The target is an ArsR family DNA-binding transcriptional regulator from Actinomycetota.

Target sequence: MSQVDDVLAALADPMRRRVLDLVAAKGPVSASTLAGELPVSRQAIVKHLVVLEKAELVASVRAGRENNFSVRSGALDATATWMSSLASQWDQRLAAIKKLAES

Starting minibinder: SRFAREARRAMERILRRYGGSREMRRVMRALYEMTVIRKLLADLDDDDDDDDDDDDENARIVRALASLFEIPAFIFSFRARNA

Predicted complex (target, then binder):
């Protein structure tokens, strides 16, 4: 699966989007700290963070017996660029269609 | 058509929620147009008549479109908030 596909799948879940926002606001941050902020179990938070890490949206660093998580921007930026490229291709197709209709 | 109006309303609702930047609005507009045109083309190729459950199918499609718009809206908004 492509990096873009992994990012889109990871962000399809509204709770994972909330988790990512909190990691951005509080990072580096542990699953225990995040569980205090969200209406889900620590175990669910760990599962969400694993999915986000596999999509390269967060990175972990061990801090004692816990991992702390911080946001990684590269995969997200690549996905946004991909979406902007699709919009540009669409604009070009519409412009070409309008030009043909004018001839 | 009713599908196009409902899809546009779903898109506009999400843009109000996230405070649409110029780039986000451009991406969302392109997604909307691609989706509406693909639906219209599918309806033309499929000679099947609309039946009584068409409103329910449109409602499911509109909810799916709202979810589809949520991801791009989140991505661009997140980048703006954390730039």
């Amino acid at each position: 699966m492509s990096q873009v596909d992994d990012v889109l799948a990871a962000l399809a879940d509204p709770m994972r989007r909330r988790v990512l926002d909190l990691v951005a606001a509080k990072g580096p941050v542990s699953a225990s700290t995040l569980a205090g902020e969200l209406p889900v179990s620590r175990q669910a938070i760990v599962k969400h963070l694993v999915v986000l890490e596999k999509a390269e949206l967060v990175a972990s660093v061990r801090a004692g017996r816990e991992n702390n998580f911080s946001v990684r921007s590269g995969a997200l930026d690549a996905t946004a660029t991909w979406m902007s490229s699709l919009a540009s291709q669409w604009d070009q197709r519409l412009a070409a269609i309008k030009k043909l209709a004018e001839s | 058509s009713r599908f196009a109006r409902e899809a546009r309303r779903a898109m506009e609702r999400i843009l109000r929620r996230y405070g649409g930047s110029r780039e986000m609005r451009r991406v969302m507009r392109a997604l909307y147009e691609m989706t509406v045109i693909r639906k219209l083309l599918a309806d033309l190729d499929d000679d099947d008549d609309d039946d009584d459950d068409d409103d329910d199918e449109n409602a499911r499609i509109v909810r799916a479109l709202a979810s589809l718009f949520e991801i791009p809206a989140f991505i661009f908004s997140f980048r703006a908030r954390n730039a």

All structures and effects on binding described here are computed predictions, not measurements.

Problem 1. Binder Ala30, in helix 2, rests against target Ala87 and Trp90, while binder Pro72, in helix 3, touches target Met83. What do Ala30→Lys and Pro72→Arg do?

Solution. The pair is predicted to be neutral, so the starting design remains the parent. Lys30 finds no lasting partner, Arg72 keeps the methionine contact, and the binder shifts. New packing on target Leu8 may offset lost hydrogen bonds to target Ser84 and Ser88.

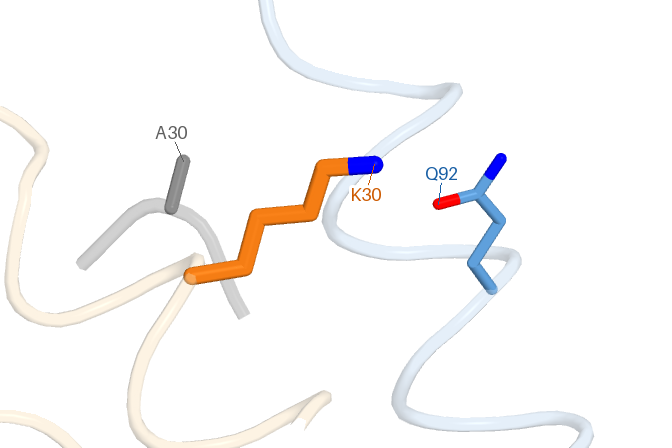
Ala30→Lys near target Gln92, with the old binder laid onto the new pose, the old side chain gray, the new orange and the target blue. Throughout, dashed lines are the polar contacts of just the one model drawn; some don't hold up in repeat predictions, and the text doesn't count them.

Problem 2. Binder Glu23, in helix 2, hydrogen-bonds to target Ser84. In helix 3, Ile75 sits among target Leu11, Leu76, Ala80 and Met83. How do Glu23→Leu and Ile75→Tyr fare?

Solution. They are predicted to be strongly deleterious, leaving no reliable binding pose. Tyrosine may be too large for this nonpolar pocket, though leucine also lacks a hydrogen-bonding side chain.

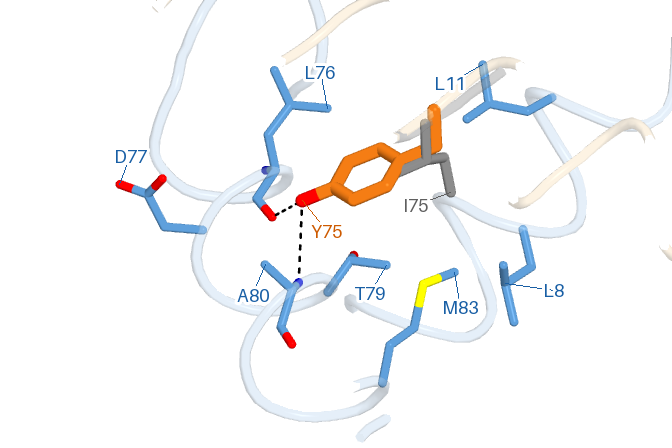
Ile75→Tyr among target Leu11, Leu76, Ala80 and Met83.

Problem 3. On binder helix 3, Ile71 touches target Leu11 and Ala12, and Phe74 meets target Leu11, Arg17, Leu20 and Asp21. What follows from Ile71→Leu and Phe74→Met?

Solution. The predicted effect is strongly deleterious, and the candidate cannot be placed with confidence. Both substitutions preserve hydrophobicity, suggesting that shape also matters here.

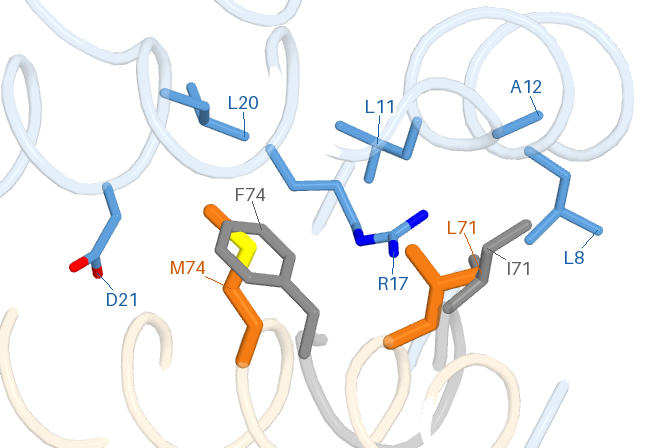
Ile71→Leu and Phe74→Met near target Leu11, Ala12 and Arg17.

Problem 4. Binder Arg26, in helix 2, touches target Ala87, hydrogen-bonds to target Ser88 and forms a salt bridge with target Asp91. What if Arg26→Lys accompanies Phe74→Met, which replaces the ring beside target Leu20?

Solution. This too is predicted to be strongly deleterious, with no dependable pose. The recurrence points toward loss of the aromatic ring, although neither candidate isolates it.

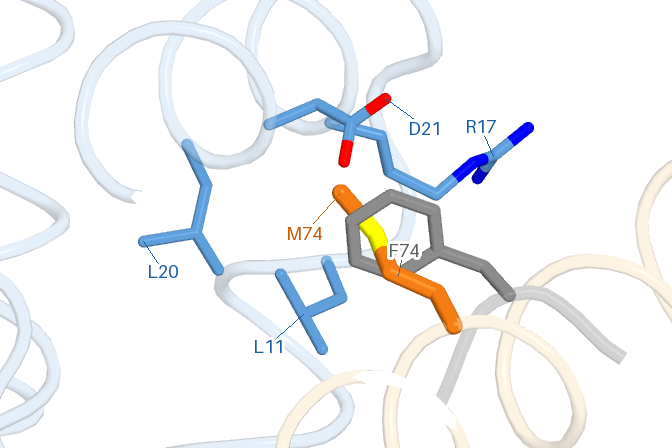
Phe74→Met beside target Leu11, Arg17, Leu20 and Asp21.

Problem 5. Binder helix 3 makes salt bridges from Glu70 to target Arg17 and from Arg79 to target Asp77. Arg79 also lies against target Leu76 and Ala80. What comes of Glu70→Arg with Arg79→Lys?

Solution. The combination is predicted to be deleterious. Arg70 only grazes target Arg17, while Lys79 keeps its bridge but loses target Leu76. Replacing an attractive pair with two positive charges is a plausible cost.

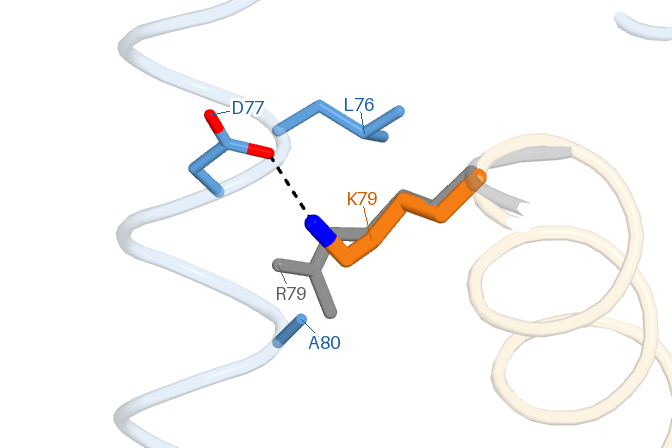
Arg79→Lys with target Leu76, Asp77 and Ala80.

Problem 6. Binder Glu33, in helix 2, leans on and hydrogen-bonds to target Trp90. In helix 3, Phe78 contacts target Leu20, Asp21, Ala24, Val71 and Leu76. What is expected of Glu33→Asp and Phe78→Val?

Solution. A deleterious effect is predicted, and the pose becomes uncertain. Both side chains shrink, so either may fall short of its partners.

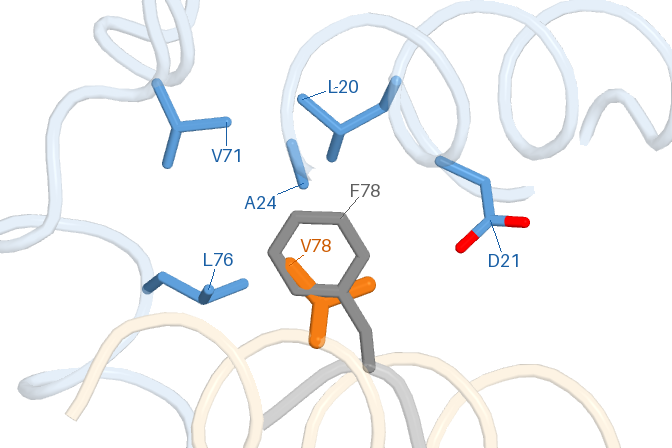
Phe78→Val among target Leu20, Ala24, Val71 and Leu76.

Problem 7. Binder Ile37, in helix 2, touches target Trp90, and binder Arg79 pairs with target Asp77. How does a candidate with Ile37→Phe and Arg79→Asn compare?

Solution. The substitutions are predicted to be beneficial, and this candidate becomes the parent. Phe37 packs against the tryptophan, while Asn79 loses the salt bridge and only brushes the target. Binder Arg26 gains a hydrogen bond to the backbone of target Ser84, though it and Ile75 shed some packing. Contact between aromatic rings may outweigh these losses.

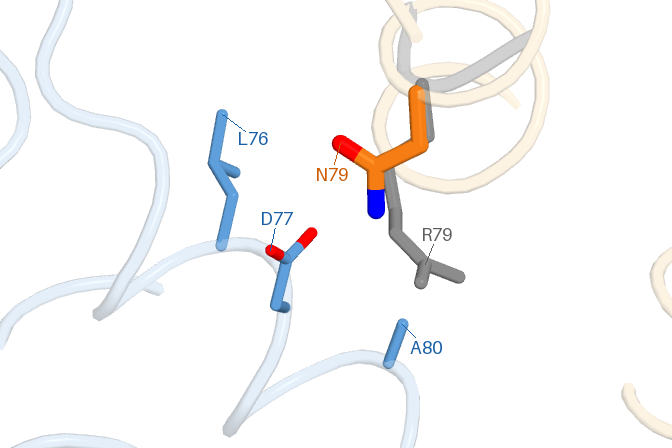
Arg79→Asn with target Leu76, Asp77 and Ala80.

Problem 8. Binder Glu33 hydrogen-bonds to target Trp90 but lies near the like charge of target Asp91. In helix 3, Arg81 forms a salt bridge with target Asp21. What do Glu33→Gln and Arg81→Met bring?

Solution. They are predicted to be deleterious. Gln33 retains the tryptophan contacts, whereas Met81 has no steady partner. The lost bridge may contribute, but the contacts do not establish which substitution is responsible.

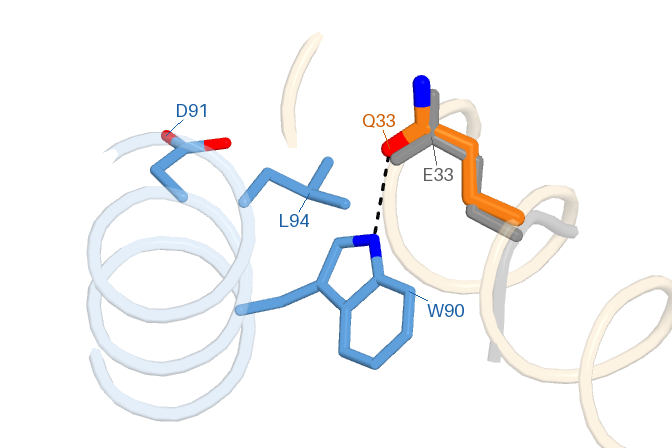
Glu33→Gln near target Trp90, Asp91 and Leu94.

Problem 9. Binder Arg29, in helix 2, makes no lasting target contact, while Phe78 occupies the patch around target Leu20 and Val71. What happens with Arg29→Thr and Phe78→Leu?

Solution. The prediction is strongly deleterious, with no trustworthy pose. Leucine, like valine, may cover this patch less well than a broad ring, and threonine could also weaken the helix.

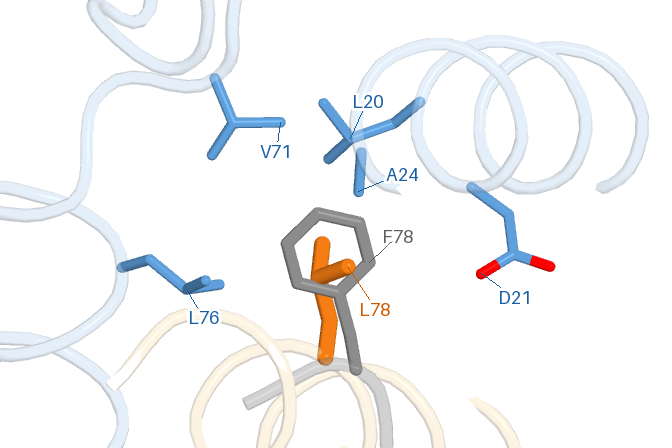
Phe78→Leu among target Leu20, Ala24, Val71 and Leu76.

Problem 10. Binder Met34, in helix 2, spans target Leu86 and Trp90, and Asn82, in helix 3, skims target Ala24. How do Met34→Ile and Asn82→Tyr perform?

Solution. Together they are predicted to be strongly deleterious. Tyr82 settles against the alanine, but Ile34 keeps only the tryptophan. Reaching target Leu86 may require methionine's long, flexible chain.

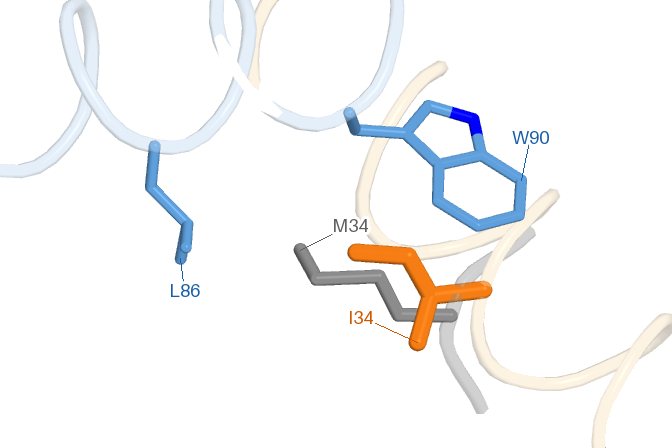
Met34→Ile beside target Leu86 and Trp90.

Problem 11. Binder Ile71 touches target Leu11 and Ala12, and Phe74 lies against target Leu11, Arg17, Leu20 and Asp21. What results from Ile71→Thr and Phe74→Trp?

Solution. A beneficial effect is predicted, and both pass into the parent. Thr71 contacts target Leu8 and Leu11, hydrogen-bonding to the latter's backbone. Trp74 keeps the old ring's partners except target Asp21, and binder Ile75 regains target Met83. The larger ring, the smaller polar neighbor or both may seat helix 3 better.

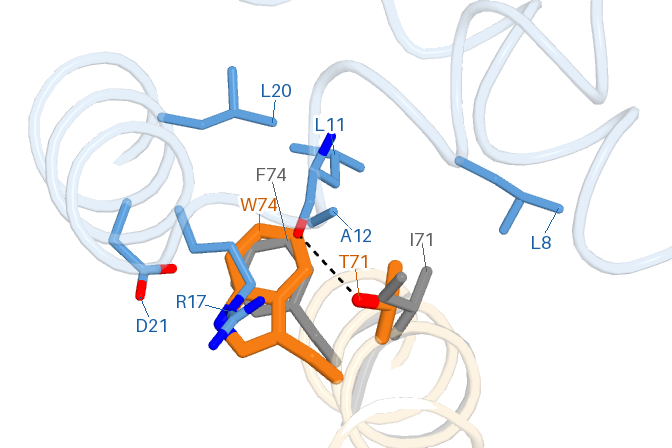
Ile71→Thr and Phe74→Trp near target Leu8, Leu11, Arg17 and Leu20.

Problem 12. Binder Ala30 abuts target Ala87 and Trp90, while Ile75 contacts target Leu11, Leu76 and Met83. What is the effect of Ala30→Ser and Ile75→Val?

Solution. It is predicted to be strongly deleterious, and no convincing pose emerges. Valine may underfill the pocket, while serine puts a hydroxyl in largely nonpolar surroundings.

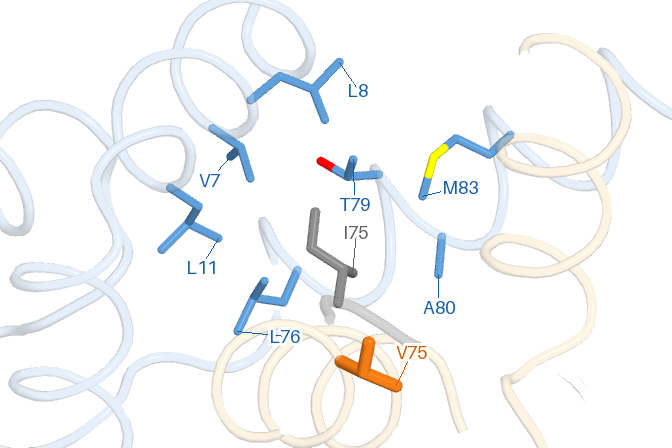
Ile75→Val laid onto the parent's pose, near target Leu11, Leu76 and Met83.

Problem 13. Binder Glu33 hydrogen-bonds to target Trp90, and Thr71 nestles against target Leu8 and Leu11. What do Glu33→Pro and Thr71→Asp do?

Solution. The pair is predicted to be strongly deleterious, leaving the binder's placement unresolved. Proline probably disrupts helix 2, and aspartate would be costly to bury against leucines.

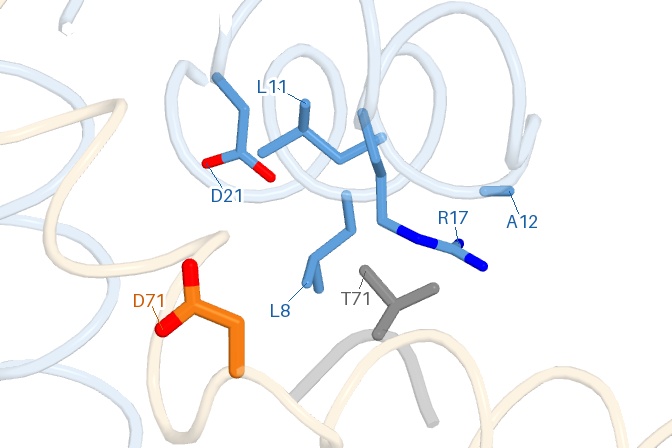
Thr71→Asp laid onto the parent's pose, near target Leu8, Leu11 and Ala12.

Problem 14. Binder Phe37 rests on target Trp90, and Arg81 pairs with target Asp21. How does the candidate with Phe37→Tyr and Arg81→Ala fare?

Solution. Its substitutions are predicted to be strongly deleterious. The added hydroxyl or the removed charge could matter, but without a reliable pose the size of the effect is unexplained.

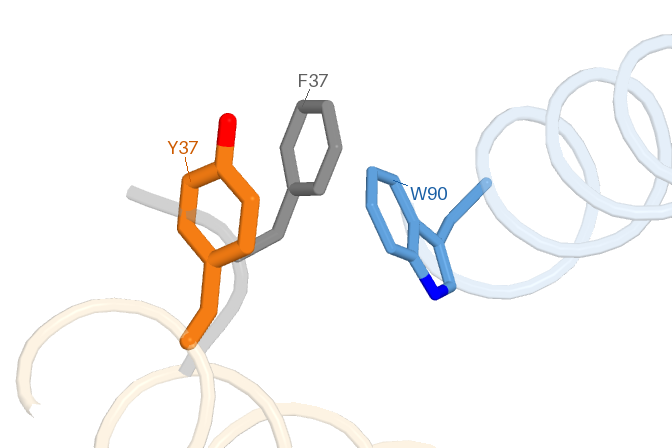
Phe37→Tyr laid onto the parent's pose, beside target Trp90.

Problem 15. Binder Ala30 and Met34 both touch target Trp90, and also target Ala87 and Leu86 respectively. What follows from Ala30→Ile and Met34→Leu?

Solution. A strongly deleterious effect is predicted, with no well-defined complex. Branched side chains may fit poorly where the binder and target helices meet.

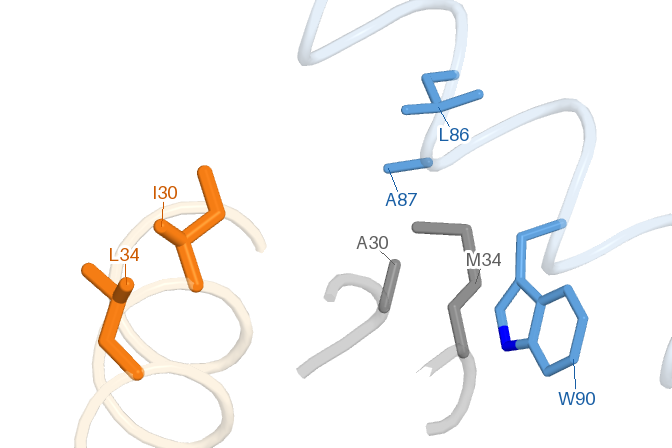
Ala30→Ile and Met34→Leu laid onto the parent's pose, with target Leu86, Ala87 and Trp90.

Problem 16. Binder Pro72 contacts target Met83, while Asn79 grazes target Leu76, Asp77 and Ala80. What comes of Pro72→Val and Asn79→Arg?

Solution. They are predicted to be beneficial, making this candidate the parent. Val72 keeps the methionine contact, and Arg79 recovers its packing and its salt bridge to target Asp77, although binder Arg26 and Thr71 lose their hydrogen bonds to the target backbone. The restored bridge, a more regular helix without proline or both could explain the gain.

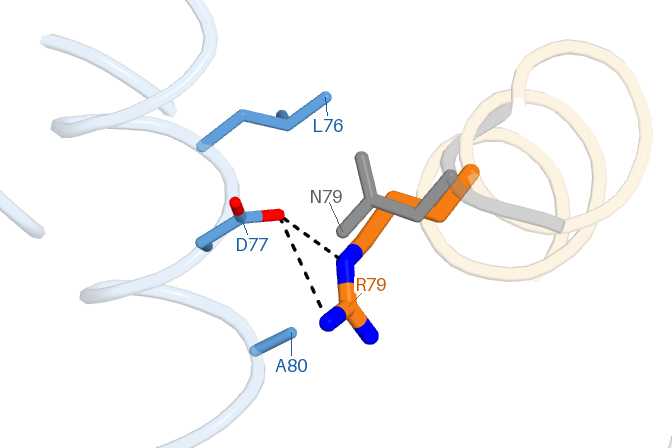
Asn79→Arg with target Leu76, Asp77 and Ala80.

Problem 17. Binder Phe37 still meets target Trp90, and Arg81 still bridges to target Asp21. What about Phe37→His with Arg81→Gln?

Solution. This pair is predicted to be neutral, and the parent stands. His37 packs against the tryptophan, Gln81 makes no persistent contact, and binder Thr71 loses target Leu8. The bridge seems dispensable here, and another flat ring appears acceptable at position 37.

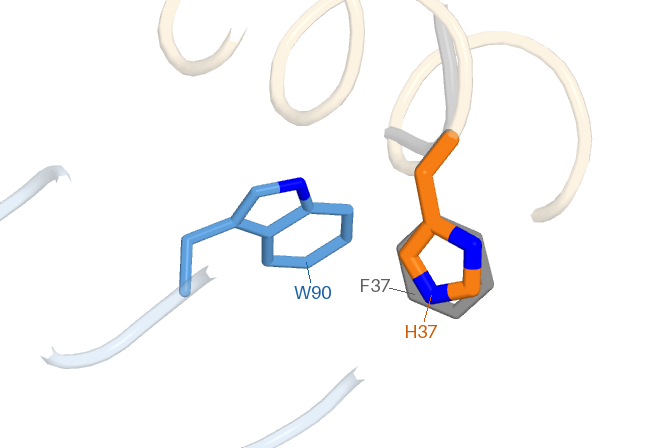
Phe37→His beside target Trp90.

Problem 18. Binder Arg26 and Arg79 form salt bridges with target Asp91 and Asp77 respectively. How do Arg26→His and Arg79→His compare?

Solution. The exchange is predicted to be deleterious. Each histidine hydrogen-bonds to the corresponding aspartate, but both salt bridges disappear. Shorter and mostly uncharged, histidine probably replaces arginine only in part.

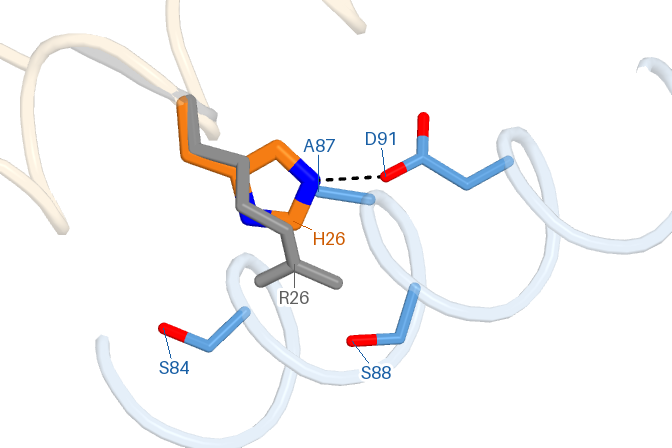
Arg26→His near target Ser84, Ala87, Ser88 and Asp91.

Problem 19. Binder Met34 reaches target Leu86 and Trp90, and Ile75 touches target Leu11, Leu76 and Met83. What is expected of Met34→Phe and Ile75→Val?

Solution. They are predicted to be deleterious. Phe34 retains only target Trp90, which binder Ala30 no longer touches, and Val75 retains only target Leu76. Thinner packing on both helices is the likely cause.

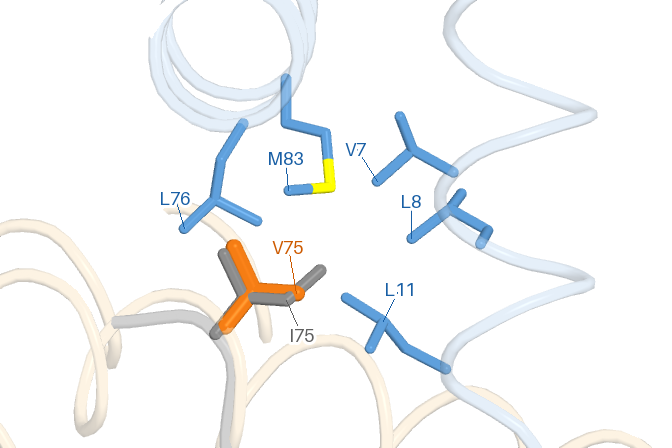
Ile75→Val near target Leu11, Leu76 and Met83.

The best design is the candidate from Problem 16. It carries Ile37→Phe, Ile71→Thr, Pro72→Val and Phe74→Trp, which together are predicted to be strongly beneficial relative to the start, and its interface is modelled with confidence.

Final sequence: SRFAREARRAMERILRRYGGSREMRRVMRALYEMTVFRKLLADLDDDDDDDDDDDDENARIVRALASLFETVAWIFSFRARNA

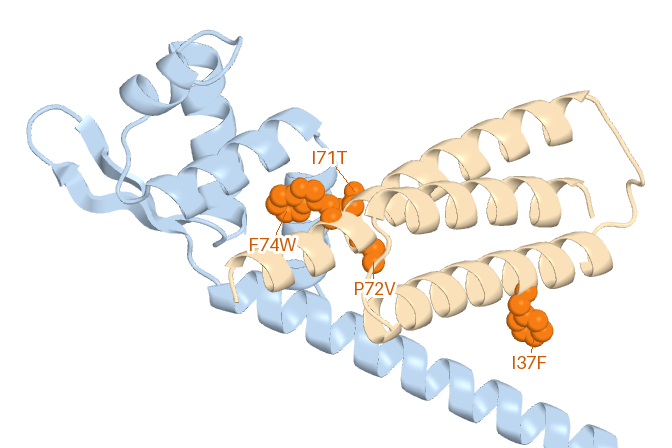
The final complex, with the target pale blue, the binder pale orange and side chains that differ from the start as orange spheres.

The predictions favor two binder helices with closely fitted nonpolar side chains, though paired substitutions leave individual preferences tentative. Helix 2 surrounds target Trp90 with a small Ala30, a hydrogen-bonding Glu33, a flexible Met34 and a ring such as Phe37. Helix 3 covers the surface around target Leu11, Leu20, Leu76 and Met83 with aromatic Trp74, Phe76 and Phe78, a pocket-filling Ile75, and compact Thr71 and Val72.

Around this core, the predictions favor complementary charges: binder Arg26, Glu70 and Arg79 opposite target Asp91, Arg17 and Asp77. They argue against nonaromatic residues at binder positions 74 and 78, resizing Ile75, replacing Met34 with a branched or bulky residue, proline within helix 2, negative charge at position 71 and positive charge facing target Arg17.